Editing a minibinder against a Tigriopus californicus lipocalin domain protein

A leucine at the start of an exposed strand stood out on the target, a lipocalin/cytosolic fatty-acid binding domain-containing protein from Tigriopus californicus. The starting design, a 65-residue minibinder, rested its first helix on that leucine and paired its first strand with the target's. All structures here were computed, and each verdict on binding is a prediction from a modeled interface, not a measurement.

Target sequence: MIRTFKMQLTIALLSLTLAGTTAFVTKSLCPDYVGRWYQQSELGNHRPGIEKCVHTEYQAYPNGTLSVYNGAIGEDLEVQEICGLAFCPDEANPAQCQVLFPFNPIPGTYWVLDTDYENWAAVYSCTDVLGLVKAEFAWVLAREPVLSPELLATAFEAYTSRGIDITEFETTVHDDGCTYEKPDPTCADEL

Starting binder sequence: MRITLYVSEENAEKLIELFEEYLPEYAREELIELVKENEGSDIEVLVPKEHREPMFDMIDTVLSQ

The predicted pose of the binder on its target:
């Protein structure tokens, strides 16, 4: 019997037991998040040129960083692919990560608000621009191309329980025209 | 994309300057009018699909400096 673990930890109570023990536990918890995910929904963050079939895959490097593969079908109906690198620099908050892509020298935030690891993940990003503009992004991910309505509702509770408005989430299309590439194992090596 | 504009009295001019410097005219006009109409308030804006690329470009450019 295998229990599902939530990746996000908000424990602040036991500062007395810190140090290296926390680091090992954090690394042990991360292995369950790797593998293939299919985007189910996004908060108004539809990048230009992407039409459907959005999917991602994470693989662990020995140093604890993750390779990131992002694939989709573009508006021209061609395969779109990009590779990146994810890392989680705050050992006290191991679900608060960053993602780096070759086209952008500034890492984007990648916060796993909640996940059951086996079916769904609720991801959130918030970017501040000079204290003048705040930009919000979010993604619901699933292990299958289409998540059941019941599990999708559970994933959305990760946002609503935190006061994040979900009314502008847009559904990602996964239809018979989708292809889901197996990434090159060296996808993020150049980064 | 959902954005929040922090339109305090001292920020309104900075917001207008930001949009004028980094956004093309078609993407900035309505934002600038909203800032002028709502000085002293925070504004939530759902960015239209057609304005998302220049908005991403502005964000990336500013943060890379």
């Amino acid at each position: 019997m295998i229990r599902t673990f939530k990746m996000q930890l908000t424990i602040a109570l036991l500062s007395l037991t810190l140090a290296g023990t926390t680091a090992f536990v954090t690394k042990s918890l991360c292995p369950d998040y790797v593998g293939r995910w299919y985007q189910q929904s996004e908060l108004g963050n539809h990048r230009p040129g992407i039409e459907k079939c959005v999917h991602t895959e994470y693989q662990a490097y020995p140093n604890g960083t993750l390779s990131v593969y992002n694939g989709a079908i573009g508006e021209d109906l061609e395969v779109q692919e990009i590779c990146g690198l994810a890392f989680c620099p705050d050992e006290a908050n191991p679900a608060q990560c960053q993602v780096l892509f070759p086209f952008n020298p500034i890492p984007g935030t990648y916060w796993v608000l909640d996940t059951d690891y086996e079916n769904w993940a609720a991801v959130y990003s918030c970017t501040d621009v000079l204290g003048l503009v705040k930009a919000e992004f979010a993604w619901v991910l699933a292990r299958e191309p289409v998540l059941s309505p019941e599990l999708l509702a559970t994933a959305f509770e990760a946002y609503t329980s935190r006061g994040i408005d979900i009314t502008e989430f847009e559904t990602t299309v996964h239809d018979d025209g989708c292809t889901y590439e197996k990434p090159d194992p060296t996808c993020a090596d150049e980064l | 994309m959902r954005i929040t504009l922090y339109v305090s009295e001292e920020n309104a001019e900075k917001l207008i300057e930001l949009f004028e410097e980094y956004l093309p005219e078609y993407a900035r006009e309505e934002l600038i009018e909203l800032v002028k109409e709502n000085e002293g308030s925070d504004i939530e804006v759902l960015v239209p699909k057609e304005h998302r690329e220049p908005m991403f470009d502005m964000i990336d450019t500013v943060l890379s400096q």

Each variant was made by editing the best binder so far, called the incumbent.

Our calculations indicated that L46→F was about neutral toward complex formation. In the binder's second strand, either side chain lay against target E168, so the larger ring found no new partner. Leucine stayed.

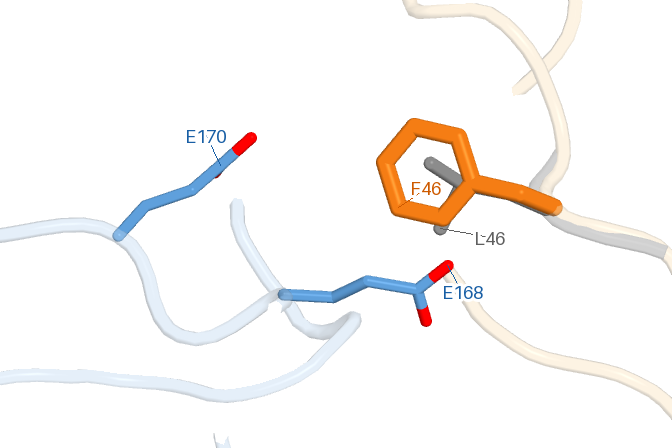
L46→F near target E168 and E170, with the old side chain gray, the new one orange and target residues blue. Dashes in these pictures mark polar contacts in a single prediction; the text counts only contacts that most of the models share.

V7→A with R52→Q probably made a better binder. In the third helix, arginine had touched target G44 and formed a salt bridge with target E170. Glutamine instead lay against target N45 and hydrogen bonded to its backbone, a natural role for an amide. Binder M1 lost a backbone hydrogen bond to target G44. Loop position 7 had no steady target contact either way, but an indirect contribution could not be excluded. Both edits were carried forward.

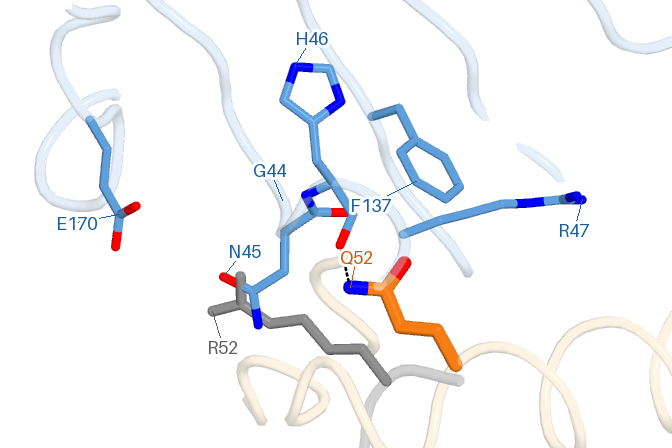
R52→Q with target G44, N45 and E170.

Judged against the incumbent, M1→Q with K49→R was predicted to diminish binding. At the binder's N terminus, glutamine kept target F137 but traded target A135 for G44. In the third helix, arginine left target N45 and P48 for a salt bridge with target E170, and binder Q52 lost its hydrogen bond to target N45. The new charge pair apparently did not repay these losses, and neither edit was kept.

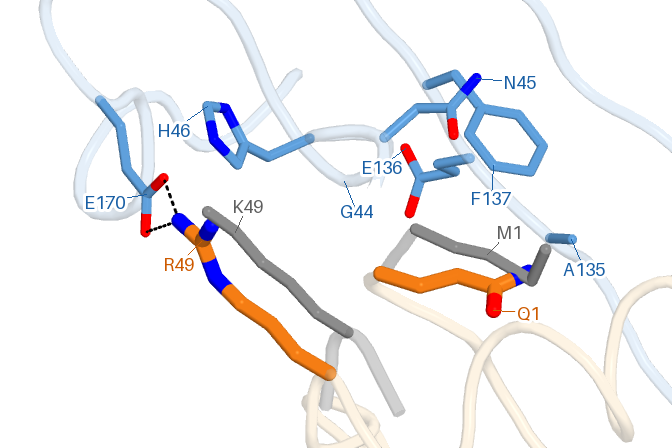
M1→Q and K49→R with target G44, N45, A135, F137 and E170.

The bottom line on Y6→F was essentially unchanged predicted binding. Just past the binder's first strand, either residue made a backbone hydrogen bond with target L132 and lay across target L132, V133 and K134. The hydroxyl therefore seemed dispensable, but with nothing gained, tyrosine remained.

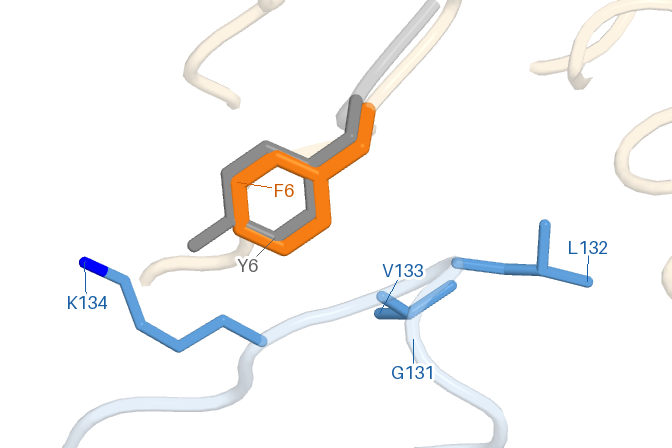
Y6→F with target G131, L132, V133 and K134.

K49→L likely gave a better binder than the incumbent. Leucine touched target N45 and P48 just as lysine had, while binder L46 gained contact with target G44 and binder Q52 stopped packing against target N45. A proline ring offers a nonpolar surface, which a branched hydrocarbon plausibly covers better than a flexible, charged lysine does. This variant became the incumbent.

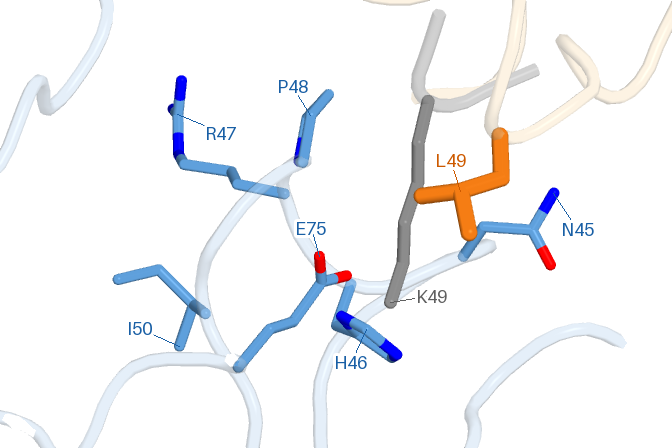
K49→L with target N45, H46, R47 and P48.

T4→Y with E53→F was expected to lower affinity. In the first strand, tyrosine kept threonine's backbone pairing and packing with target K134, adding packing and a hydrogen bond with target E136. In the third helix, glutamate had only grazed target P48, and phenylalanine found no steady partner. Leaving a hydrophobic ring unpartnered may have been costly, but the contacts alone did not explain the decline. Both edits were dropped.

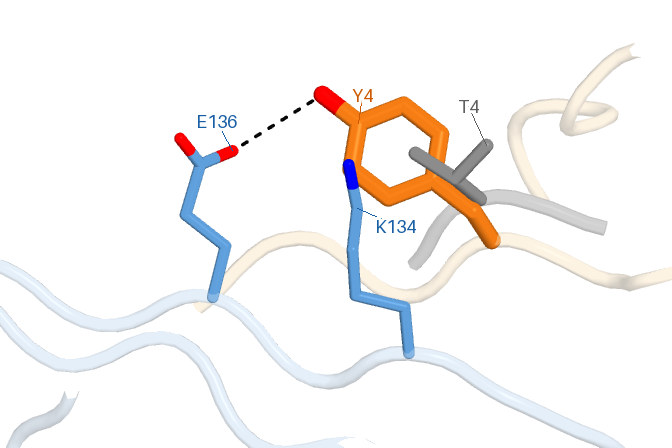
T4→Y with target K134 and E136.

Our calculations indicated that T4→D with L49→I disfavored complex formation. Aspartate kept the backbone bond to target K134 but lost the packing there and placed a negative charge near target E136. Binder R2 also lost its salt bridge to that glutamate and its hydrogen bond to target D165. Isoleucine retained target N45 but not P48. Repulsion and poorer fit could both have contributed, and the incumbent stood.

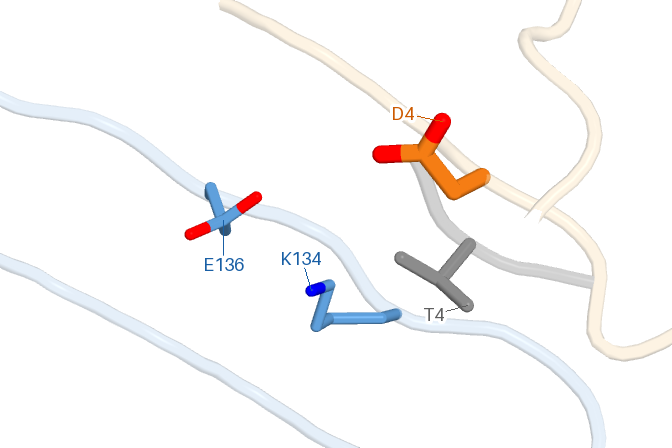
T4→D with target K134 and E136.

R2→Q with F19→E probably made a far worse binder. The variant could not be placed reliably on the target, so only the old contacts offered clues. In the first strand, R2 had formed salt bridges with target E136 and E168; in the first helix, F19 had covered target V133. Removing a positive charge from an acidic patch and putting an acid against valine were both plausible causes. Neither edit was kept.

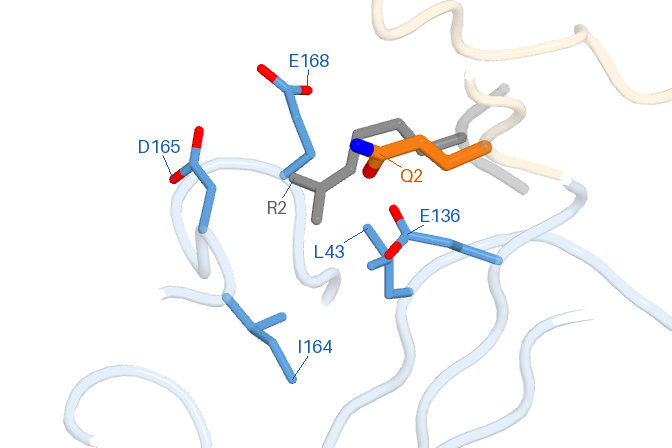
R2→Q with target L43, E136, D165 and E168.

Judged against the incumbent, which now carried L49, a repeat of Y6→F conferred no appreciable change in modeled binding. The backbone bond to target L132 and the packing along target L132 to K134 again survived removal of the hydroxyl. Tyrosine was retained.

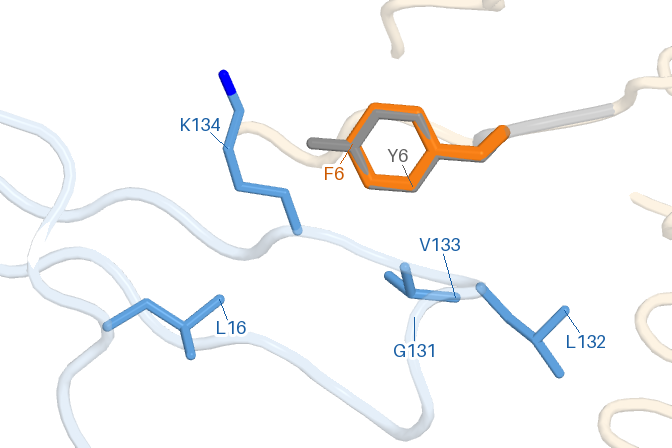
Y6→F beside target L132, V133 and K134.

For F56→E with S64→N, the bottom line was much poorer predicted binding. Both positions lay in the third helix, where F56 had rested on target R47 and F137, and S64 had just brushed target I106. No trustworthy arrangement of the complex emerged, so this variant alone could not show which edit was responsible. It was set aside.

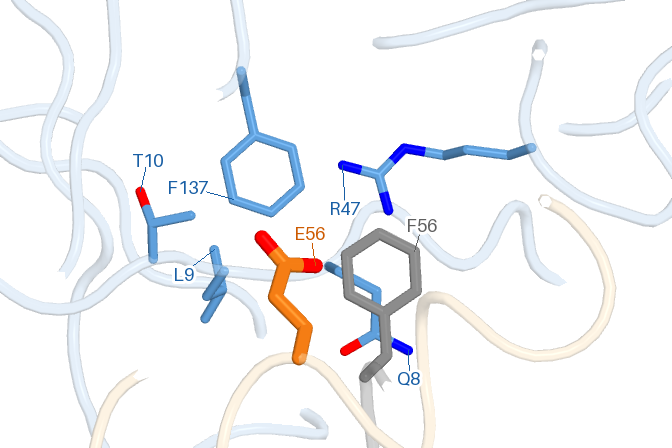
F56→E, with the variant laid onto the earlier design's pose, near target R47 and F137.

F56→E with D60→N likely gave a better binder than the incumbent. Glutamate formed a salt bridge with target R47, which phenylalanine had simply leaned on, and still touched target F137. Further along the third helix, asparagine preserved aspartate's hydrogen bond to target N104. The charge pair was an attractive explanation, although removing a nearby acid at position 60 may also have helped. E56 was evidently tolerable, suggesting that the previous result arose from S64→N or from the combination. Both edits were carried forward.

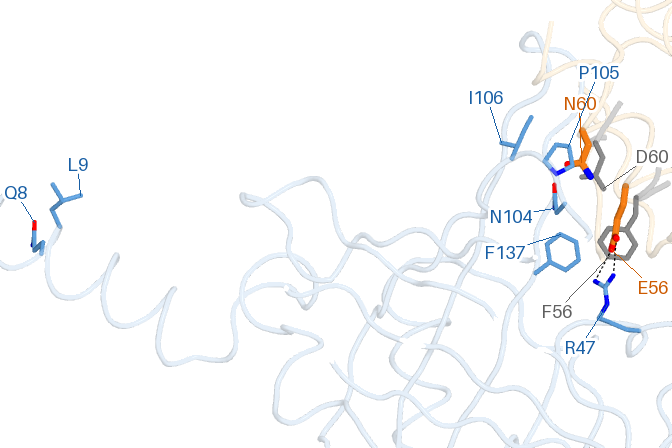
F56→E and D60→N with target R47, N104 and F137.

Y6→F with L46→V was expected to lower affinity sharply, and no dependable binding geometry was found. Binder L46 had touched target G44 and E168. Because Y6→F had preserved its contacts and been neutral on earlier incumbents, suspicion fell on valine, which may be too short for a position that had accepted leucine and phenylalanine. The incumbent was unchanged.

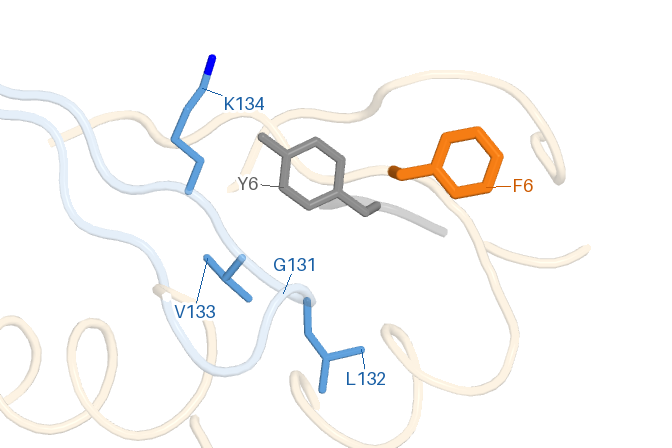
Y6→F, with the variant laid onto the earlier design's pose, near target L132, V133 and K134.

Our calculations indicated that L5→G with E56→D strongly disfavored complex formation. In the first strand, leucine had sat against target V133, whereas glycine only skimmed target L132 and V133, and neighboring binder Y6 lost its backbone bond to target L132. Glycine's flexibility may have loosened the strand pairing. Aspartate, one methylene shorter than glutamate, held neither target R47 nor F137. Either loss could have mattered, and both edits were discarded.

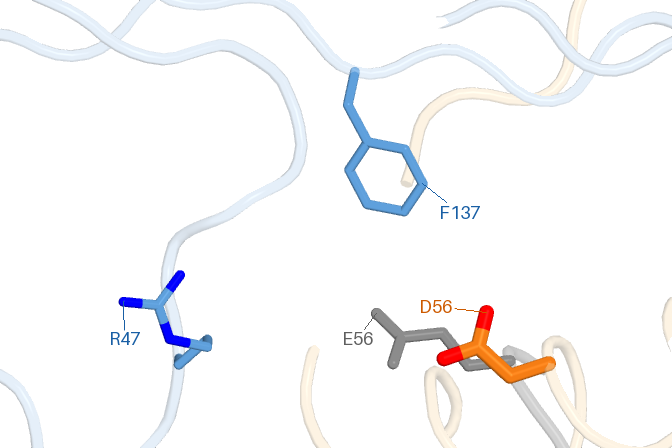
E56→D with target R47 and F137.

L49→N probably made a far worse binder. Asparagine kept target N45 but lost P48, the binder shifted on the target, and the backbone of binder V47 no longer hydrogen bonded to target N45. Since asparagine is close to leucine in size but polar, this single edit supported the idea that nonpolar cover of the proline helped seat the binder. Leucine stayed.

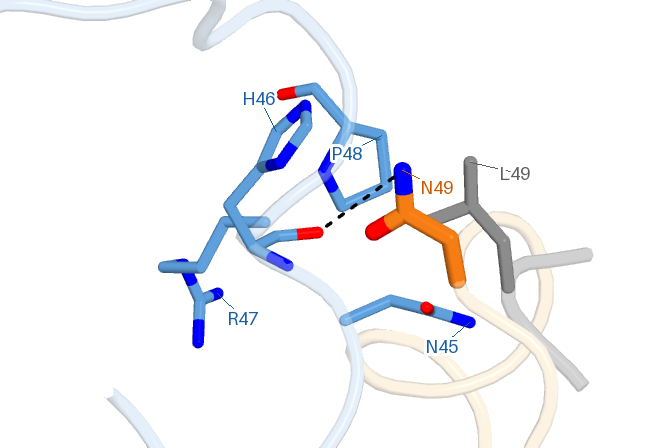
L49→N, with the old binder laid onto the new pose, near target N45 and P48.

Judged against the incumbent, L15→V left predicted binding about the same. In the first helix, valine still reached target L132, and binder L18 now touched it too, perhaps compensating for the smaller side chain. The edit was not adopted.

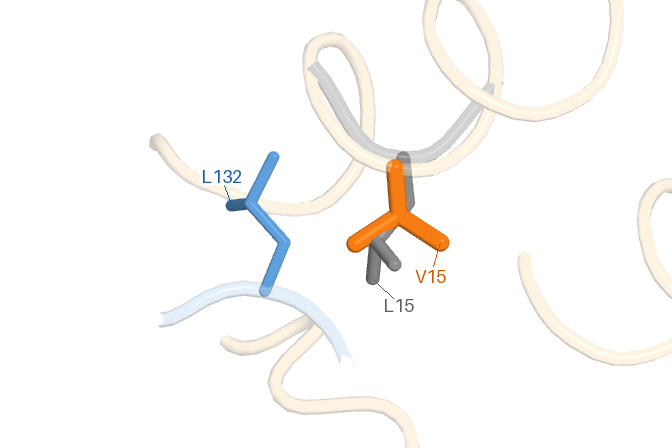
L15→V, with the old binder laid onto the new pose, beside target L132.

The bottom line on R2→L with Y6→N was much weaker predicted binding. Leucine kept the backbone pairing with target E136 but lost arginine's packing, its salt bridges to target E136 and E168, and its hydrogen bond to target D165. Asparagine held on to target L132 and bonded to the backbone of target G131, but no longer covered target V133 and K134. Backbone pairing thus seemed insufficient without suitable side chains, though the two effects could not be separated. Neither edit was kept.

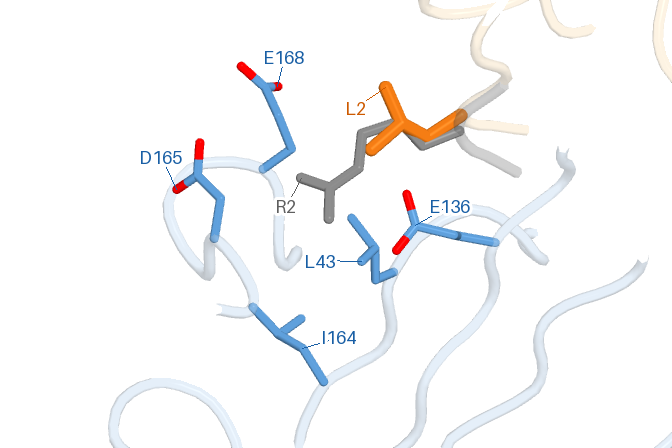
R2→L with target L43, E136, D165 and E168.

The best design overall carried V7→A, K49→L, R52→Q, F56→E and D60→N. It was predicted to bind far better than the start, with a confidently modeled interface.

Final binder sequence: MRITLYASEENAEKLIELFEEYLPEYAREELIELVKENEGSDIEVLVPLEHQEPMEDMINTVLSQ

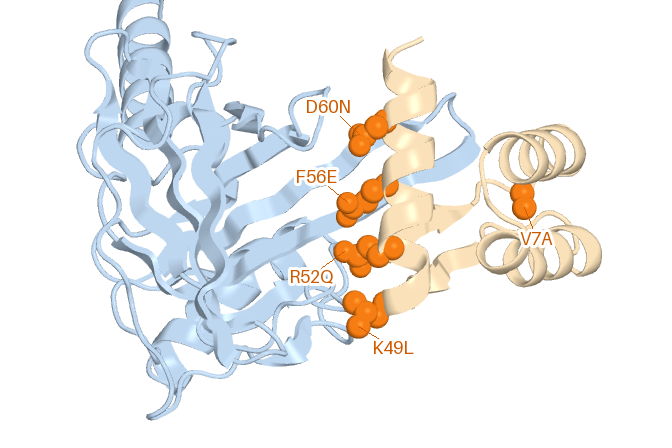
The whole final complex, with the target pale blue, the binder pale orange and side chains that differ from the start as orange spheres.

On this target, the predictions favored a binder whose positions 2, 4 and 6 paired their backbones with target E136, K134 and L132. They favored arginine at 2 facing the target's acidic patch, threonine at 4 and an aromatic ring at 6, with hydrophobic residues at 3, 5, 15 and 19 around target L132 and V133. Elsewhere they favored leucine or a ring at 46, leucine at 49 against target P48, and glutamate at 56 reaching target R47, accompanied by asparagine at 60.

The clearest thing to avoid was asparagine at 49, and every edit there that gave up the target's proline belonged to a variant predicted to bind less well. With less certainty, because the edits came in pairs, the predictions also argued against removing the charge at 2, acids at 4 or 19, glycine at 5, losing the ring at 6, asparagine at 64, and shorter side chains at 46 or 56.